The target is a sporulation protein from Bacillota, possibly a single domain of it.

Target sequence: MSKIRKSPQKQTAIRAKEAFTESLRLPRDVMLGASILTLIGDTELLVENYRGILEYTQECILLQGKHTRIRIEGCCLKIVYYTNEDMKIAGKISGVRYL

Starting minibinder sequence: MEEKIKRRVKKFLESRGIPYEDLRVRKLSRNLYEAAFRYEGNPYFILANVKKKQAVMVAEPGIPPNGILELDPTEIFQ

Predicted complex (target, then binder):
């Protein structure tokens, strides 16, 4: 019968974690660096927050995200534009896979 | 490989009479290279896959359609 309440340090750590998240006031996807994919039908894909371009063919575009790779599959794929973090893809998109 | 891609892109652009400036090439990944150049004040990119021997011409956002973007840079592998 050793029923001892945990110290206040545990409660303080939880409160500090919640306050830290709230004080940043950023969407979780921006804070965590998640890639954002916006698919318009099966012909246009906007990718935000990608980290690198690993492969390009007309059938496959492979991008590096923070923790995963993003494989865009299709035919007649082309890159309309890209920046260091954003890319617009056009063509006939048949799949998006996380690797 | 960067020097090889640079020479091939240079030859491709010159054979078409395209007065480019500031041609630079960098490796993006194991099989993928980026050739960046300026034409008429605007930046353009050729993404070249050396394994599949495919390439695409790309402009940064906001550049209107033009004849450069209609070229097939896959010819650098010919």
């Amino acid at each position: 019968m050793s029923k001892i309440r945990k110290s206040p340090q545990k409660q303080t750590a939880i409160r500090a974690k919640e306050a830290f998240t709230e004080s940043l006031r950023l969407p979780r996807d921006v804070m965590l660096g998640a890639s954002i994919l916006t698919l318009i039908g099966d012909t246009e894909l906007l990718v935000e927050n990608y980290r690198g371009i690993l492969e390009y063919t007309q059938e496959c575009i492979l991008l590096q995200g923070k923790h995963t790779r993003i494989r865009i599959e299709g035919c007649c794929l082309k890159i309309v534009y890209y920046t260091n973090e954003d890319m617009k893809i056009a063509g006939k998109i048949s799949g998006v896979r996380y690797l | 490989m960067e020097e090889k891609i640079k020479r091939r892109v240079k030859k491709f652009l010159e054979s078409r009479g395209i007065p480019y400036e500031d041609l630079r090439v960098r490796k993006l990944s194991r099989n993928l290279y980026e050739a960046a150049f300026r034409y008429e004040g605007n930046p353009y990119f050729i993404l070249a896959n050396v394994k599949k021997k495919q390439a695409v011409m790309v402009a940064e956002p906001g550049i209107p359609p033009n004849g450069i973007l209609e070229l097939d840079p896959t010819e650098i592998f010919q």

Nothing here was measured: every structure and every effect on binding is a prediction.

What happens when binder glutamine 54, in strand 4, changes to asparagine?

Result: The design is predicted to bind more weakly. Gln54 rests against target Thr57 and hydrogen bonds to the backbone of target Gln58, whereas the variant cannot be placed reliably. Asparagine keeps the amide but is one carbon shorter, so it may not reach.

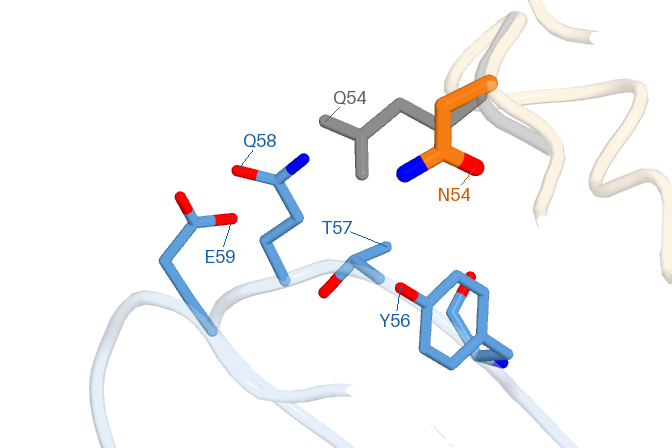
Binder glutamine 54 (old side chain, gray) to asparagine (new, orange), overlaid on the earlier pose, with target Tyr56, Thr57, Gln58 and Glu59 in blue. Dashes in these pictures mark polar contacts in a single prediction; the text follows the consensus of the predictions, so the two can differ.

How does the binder fare with glutamate 34 to serine, alanine 55 to valine and alanine 59 to glutamate?

Result: The predicted effect is strongly negative, and the binding position becomes uncertain. In the incumbent, the best design so far, Glu34 hydrogen bonds to target Tyr82, Ala55 grazes target Tyr56, and Ala59 brushes target Val80, Tyr81 and Tyr82. A lost bond or added bulk could be responsible.

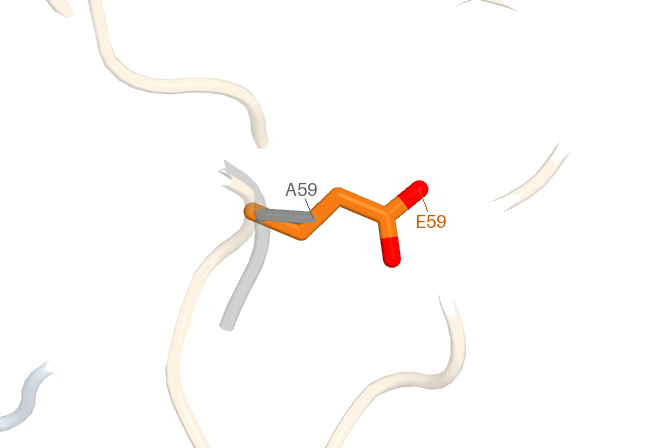
Binder alanine 59 to glutamate, overlaid on the earlier pose, with no target residue close enough to draw.

What about binder alanine 55 to lysine alone?

Result: Weaker binding is predicted, with no dependable pose. Ala55, in strand 4, only skims target Tyr56, so lost contact explains little. A long, charged side chain may be hard to accommodate here.

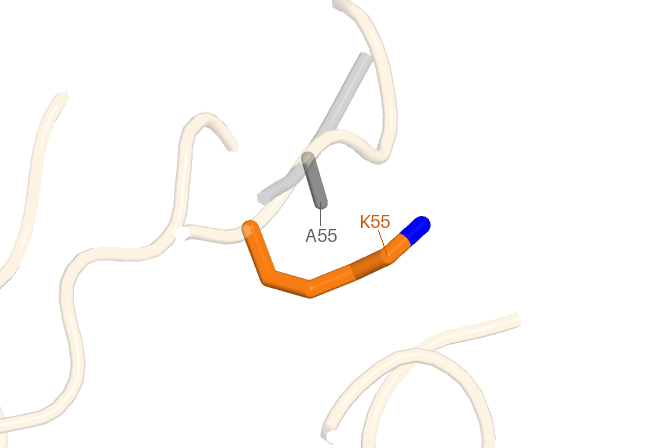
Binder alanine 55 to lysine, with no target residue near enough to show.

In binder strand 3, what does phenylalanine 45 to leucine do?

Result: Predicted binding is essentially unchanged. Leucine lies against target Tyr82 as phenylalanine does, and binder Leu47 gains contact with target Ile53 and Tyr56. An aromatic ring seems unnecessary, but with no gain the incumbent stays.

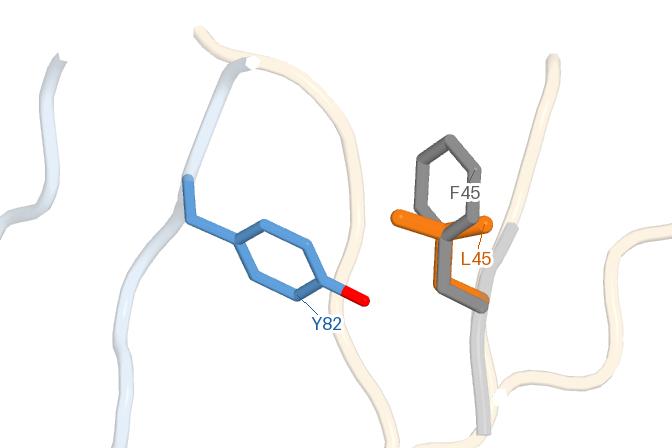
Binder phenylalanine 45 to leucine, beside target Tyr82.

What follows from leucine 69 to asparagine, in a binder loop?

Result: This design is predicted to bind more tightly and becomes the incumbent. Neither residue touches the target consistently, so the contacts do not explain the gain. A polar side chain may simply suit this loop better.

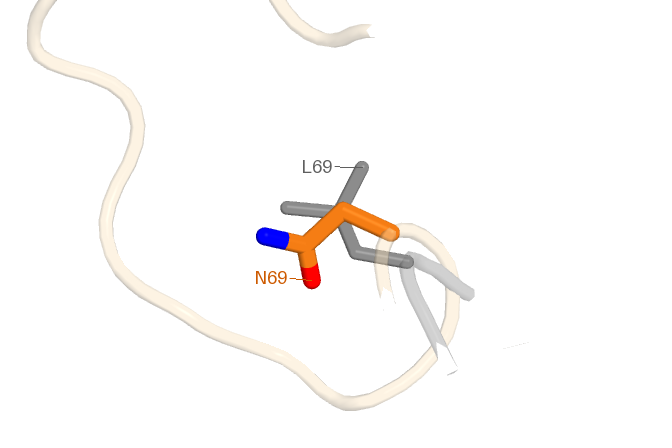
Binder leucine 69 to asparagine, with no target residue within drawing range.

How does binder alanine 59 to glycine, in strand 4, compare?

Result: The predicted effect is neutral, and the incumbent stands. Both residues make only glancing contact with target Val80 and Tyr81, so the methyl group appears to contribute little.

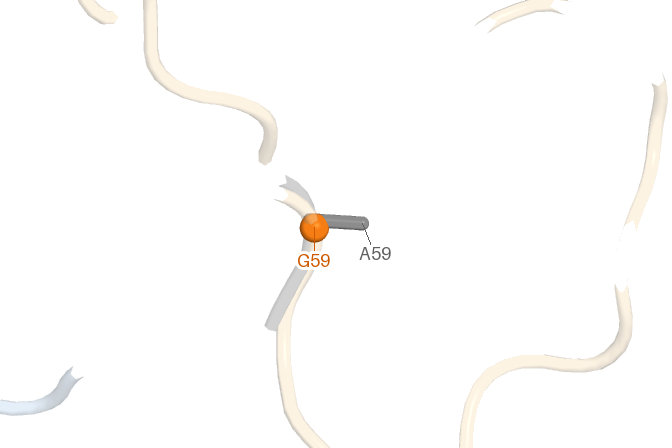
Binder alanine 59 to glycine, with no target residue close enough to appear.

And binder phenylalanine 45 to tyrosine?

Result: Predicted binding stays about level, so Phe45 remains. Either ring sits against target Tyr82, and the added hydroxyl finds no new bond with the target.

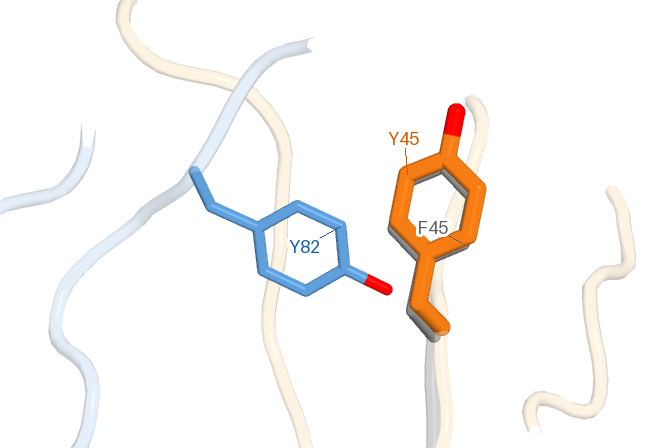
Binder phenylalanine 45 to tyrosine, next to target Tyr82.

What comes of combining leucine 28 to valine, alanine 55 to methionine and valine 56 to leucine in the binder?

Result: The design is predicted to bind much more weakly. Yet Val28 sits more firmly on target Ile53, and Leu56 adds target Ile79 to the valine's partners, Tyr56 and Lys78. Binder Leu32 also reaches target Tyr56, while Met55 only grazes it, as alanine does. These contacts do not explain the loss, and more contact need not mean a better design.

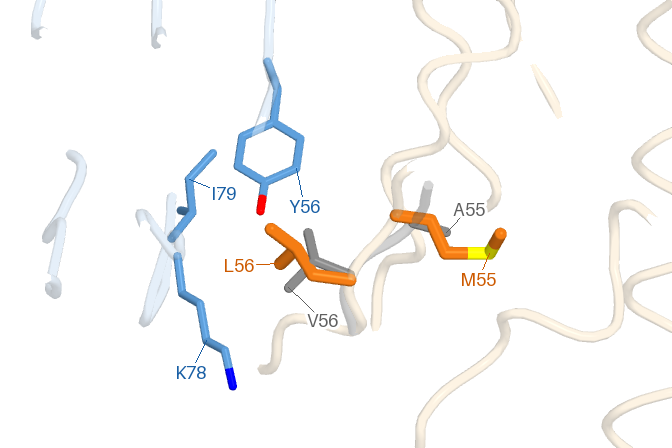
Binder valine 56 to leucine and alanine 55 to methionine, with the old binder overlaid on the new pose, near target Tyr56, Lys78 and Ile79.

What is the effect of proline 61 to alanine, in the loop after binder strand 4?

Result: Little difference in binding is predicted, and the change is dropped. Proline leans on target Tyr81 and Thr83, while alanine keeps only Tyr81, suggesting that the Thr83 contact is dispensable.

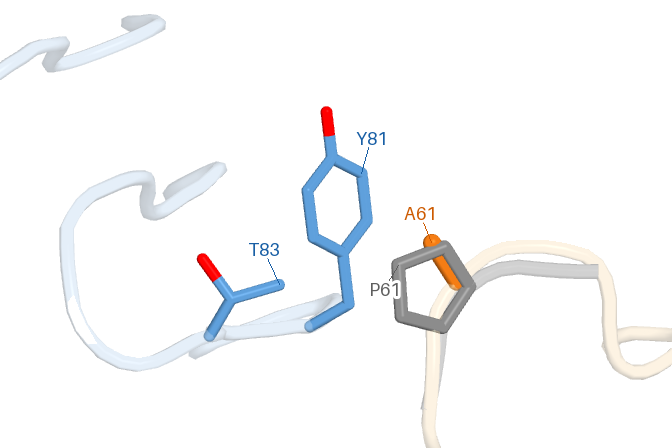
Binder proline 61 to alanine, with target Tyr81 and Thr83.

What happens with binder valine 58 to alanine, in strand 4?

Result: The predicted effect is positive, making this the new incumbent. Valine contacts target Ile79, Tyr81 and Tyr82, and alanine gives up Tyr81. In exchange, binder Val56 reaches target Ile79, and binder Ala59 forms backbone-to-backbone hydrogen bonds with target Val80 and Tyr82. The smaller side chain probably lets the strands draw close enough to pair, as in a beta sheet.

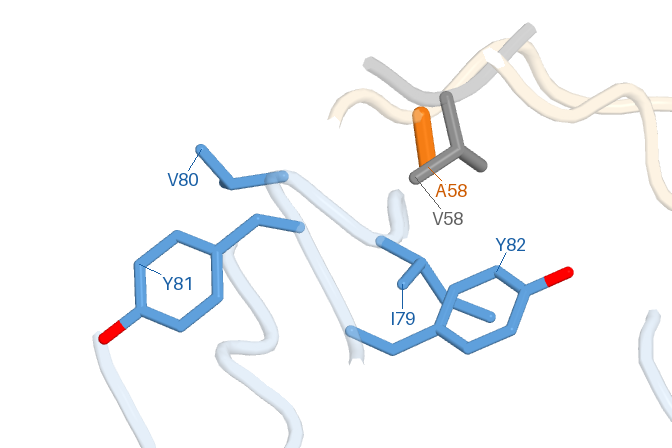
Binder valine 58 to alanine, among target Ile79, Val80, Tyr81 and Tyr82.

How does the model respond to leucine 47 to glutamine, in binder strand 3?

Result: Far weaker binding is predicted, and no trustworthy pose emerges. Leu47 presses against target Tyr82, with target Ile53 and Ile79 nearby. A polar amide is probably costly to bury in such greasy surroundings.

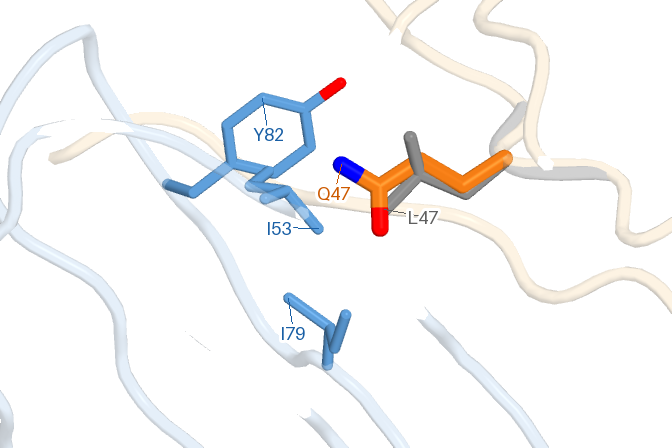
Binder leucine 47 to glutamine, overlaid on the earlier pose, with target Ile53, Ile79 and Tyr82.

What if the binder takes glutamate 34 to asparagine, glutamine 54 to methionine and alanine 55 to leucine?

Result: The predicted effect is sharply negative, leaving the pose unresolved. Asparagine may be too short for Glu34's bond to target Tyr82, methionine cannot replace Gln54's bond to the target Gln58 backbone, and leucine adds bulk where Ala55 skims target Tyr56. Their shares cannot be separated.

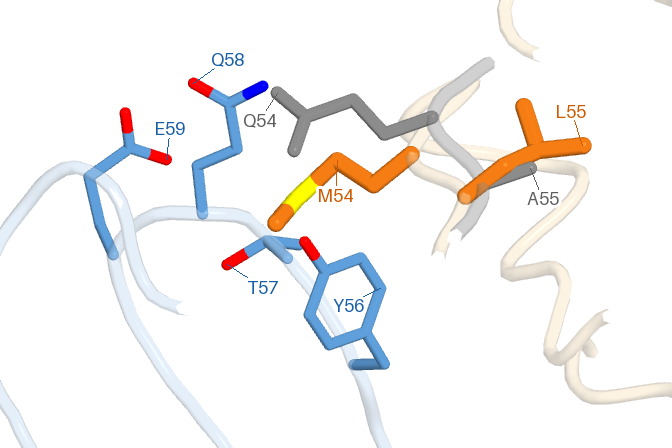
Binder glutamine 54 to methionine and alanine 55 to leucine, overlaid on the earlier pose, with target Tyr56, Thr57, Gln58 and Glu59.

What do binder leucine 47 to isoleucine, alanine 55 to glycine and proline 61 to leucine do together?

Result: The combination is predicted to bind far more weakly. Ile47 still meets target Tyr82 and Gly55 still brushes target Tyr56, but Leu61 keeps target Tyr81 without Thr83. Binder Ala59 also loses its backbone bond to target Tyr82. Disturbed strand pairing is a plausible cause, though no single change can be blamed.

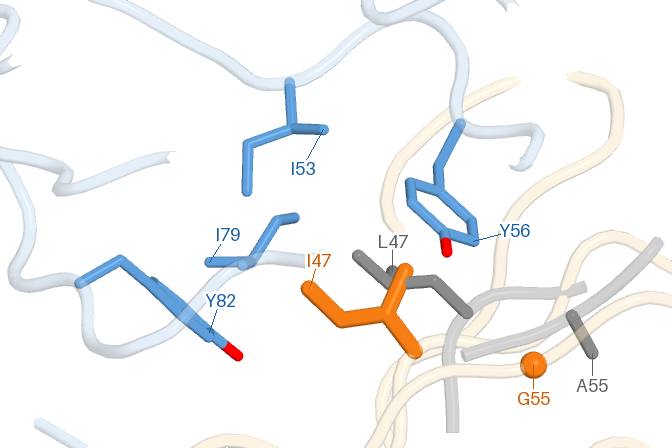
Binder leucine 47 to isoleucine and alanine 55 to glycine, with target Ile53, Tyr56, Ile79 and Tyr82.

In binder strand 2, what about glutamate 34 to phenylalanine?

Result: Predicted binding is much weaker, and the placement is unreliable. Phenylalanine cannot take over the carboxylate's hydrogen bond to target Tyr82, and its ring may also crowd the site.

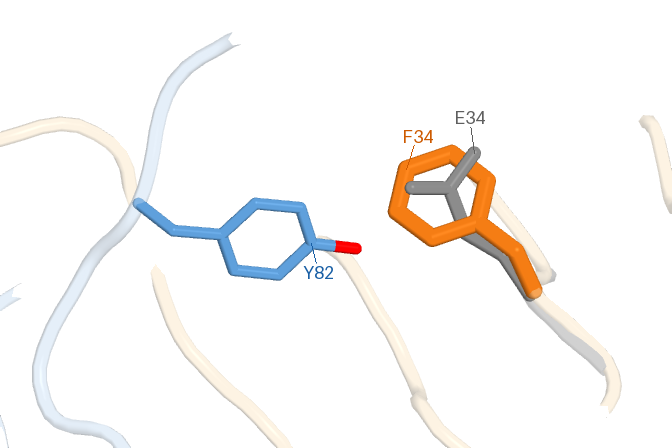
Binder glutamate 34 to phenylalanine, overlaid on the earlier pose, beside target Tyr82.

How does binder alanine 55 to serine turn out?

Result: The design is predicted to bind about as tightly as the incumbent, which is kept. Serine, like alanine, just touches target Tyr56. Set against lysine, this suggests that a small side chain fits here even when polar.

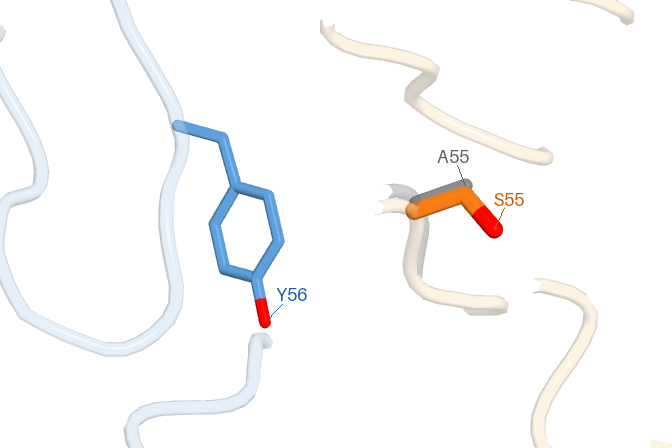
Binder alanine 55 to serine, near target Tyr56.

What follows from binder proline 43 to glutamate, alanine 59 to glycine and proline 65 to serine?

Result: Tighter binding is predicted, and all three changes enter the incumbent. Positions 43, in strand 3, and 65, in a loop, make no lasting target contact before or after. Gly59 keeps the backbone bonds to target Val80 and Tyr82, while binder Val56 loses target Ile79. The contacts do not account for the gain. Removing prolines may ease the binder's fold, but neither removal is tested alone.

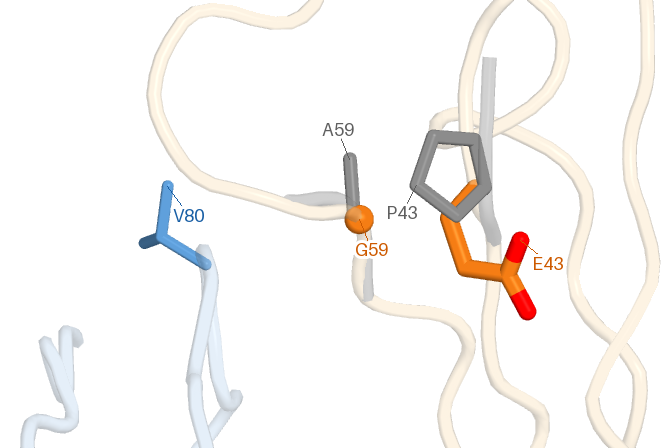
Binder alanine 59 to glycine and proline 43 to glutamate, with target Val80.

What does binder glutamate 34 to methionine do?

Result: The predicted effect is heavily negative, with no convincing pose. Methionine is flexible and close to glutamate in size, so the missing hydrogen bond to target Tyr82 is a likelier cause than crowding.

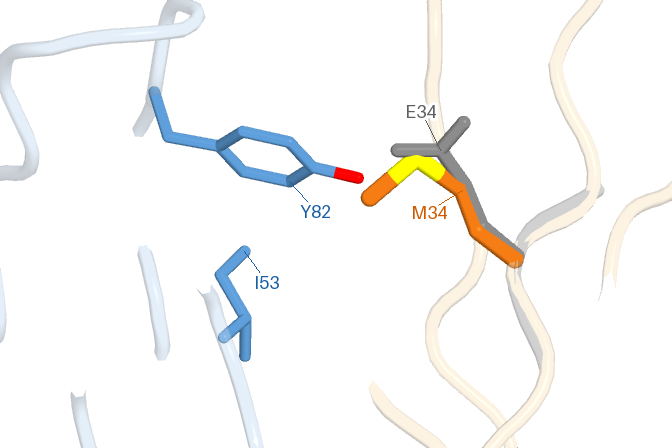
Binder glutamate 34 to methionine, overlaid on the earlier pose, with target Ile53 and Tyr82.

How about binder phenylalanine 45 to methionine, leucine 47 to aspartate and glycine 59 to proline?

Result: This design is predicted to bind much more weakly, and its position is uncertain. Phe45 and Leu47 both rest on target Tyr82, so aspartate brings charge into a hydrophobic contact. Proline lacks a backbone amide hydrogen, which could break Gly59's pairing with target Val80 and Tyr82. No change is isolated.

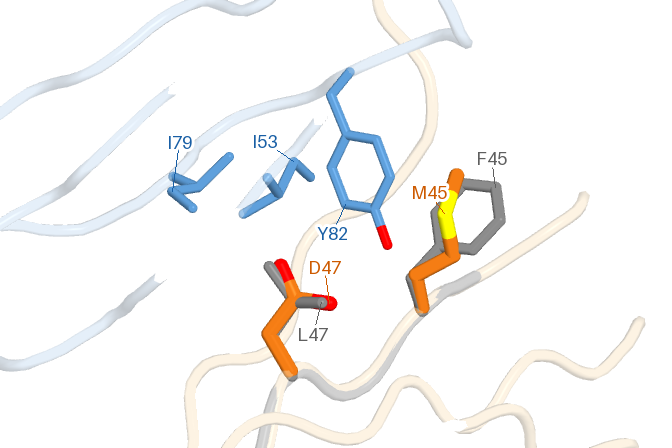
Binder leucine 47 to aspartate and phenylalanine 45 to methionine, overlaid on the earlier pose, with target Ile53, Ile79 and Tyr82.

What happens with binder leucine 32 to isoleucine, alanine 35 to valine and glycine 59 to alanine?

Result: Predicted binding hardly moves, so the incumbent holds. In strand 2, Ile32 keeps target Glu55 but trades Ile53 for Tyr56, while position 35 still has no steady contact. Ala59 preserves the backbone pairing, and binder Asn31 gains packing and a hydrogen bond with target Glu55, for no net benefit.

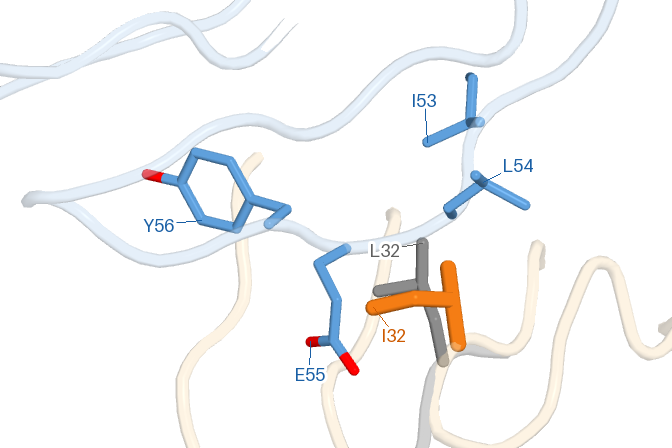
Binder leucine 32 to isoleucine, with target Ile53, Leu54, Glu55 and Tyr56.

The best design overall carries leucine 69 to asparagine, valine 58 to alanine, proline 43 to glutamate, alanine 59 to glycine and proline 65 to serine. It is predicted to bind far more tightly than the starting binder, with a confidently modelled interface.

Final sequence: MEEKIKRRVKKFLESRGIPYEDLRVRKLSRNLYEAAFRYEGNEYFILANVKKKQAVMAGEPGIPSNGINELDPTEIFQ

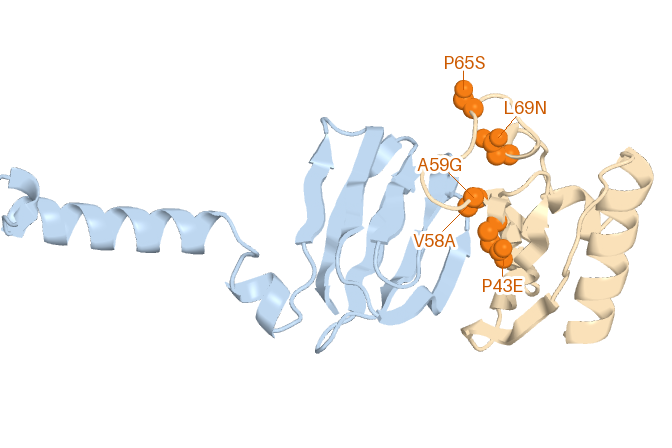
The whole final complex, with the target pale blue, the binder pale orange and side chains that differ from the start as orange spheres.

Around target Tyr82, the predictions favor a binder with glutamate at 34 for hydrogen bonding, leucine at 47, and phenylalanine, leucine or tyrosine at 45. They favor a small alanine at binder position 58 and glycine or alanine at 59, whose backbone pairs with target Val80 and Tyr82. Along the target stretch from Ile53 to Gln58, they favor binder Gln54 for its reach and alanine or serine at 55. Binder Ser29, Leu32, Asn49, Lys52 and Val56 also hold this stretch, though none is tested alone.

The predictions argue against a hydrophobic binder residue at 34, a polar one at 47, a shorter amide at 54 and lysine at 55. Less certainly, since the evidence comes from combined changes, they discourage other bulky residues at 55 and proline at 59.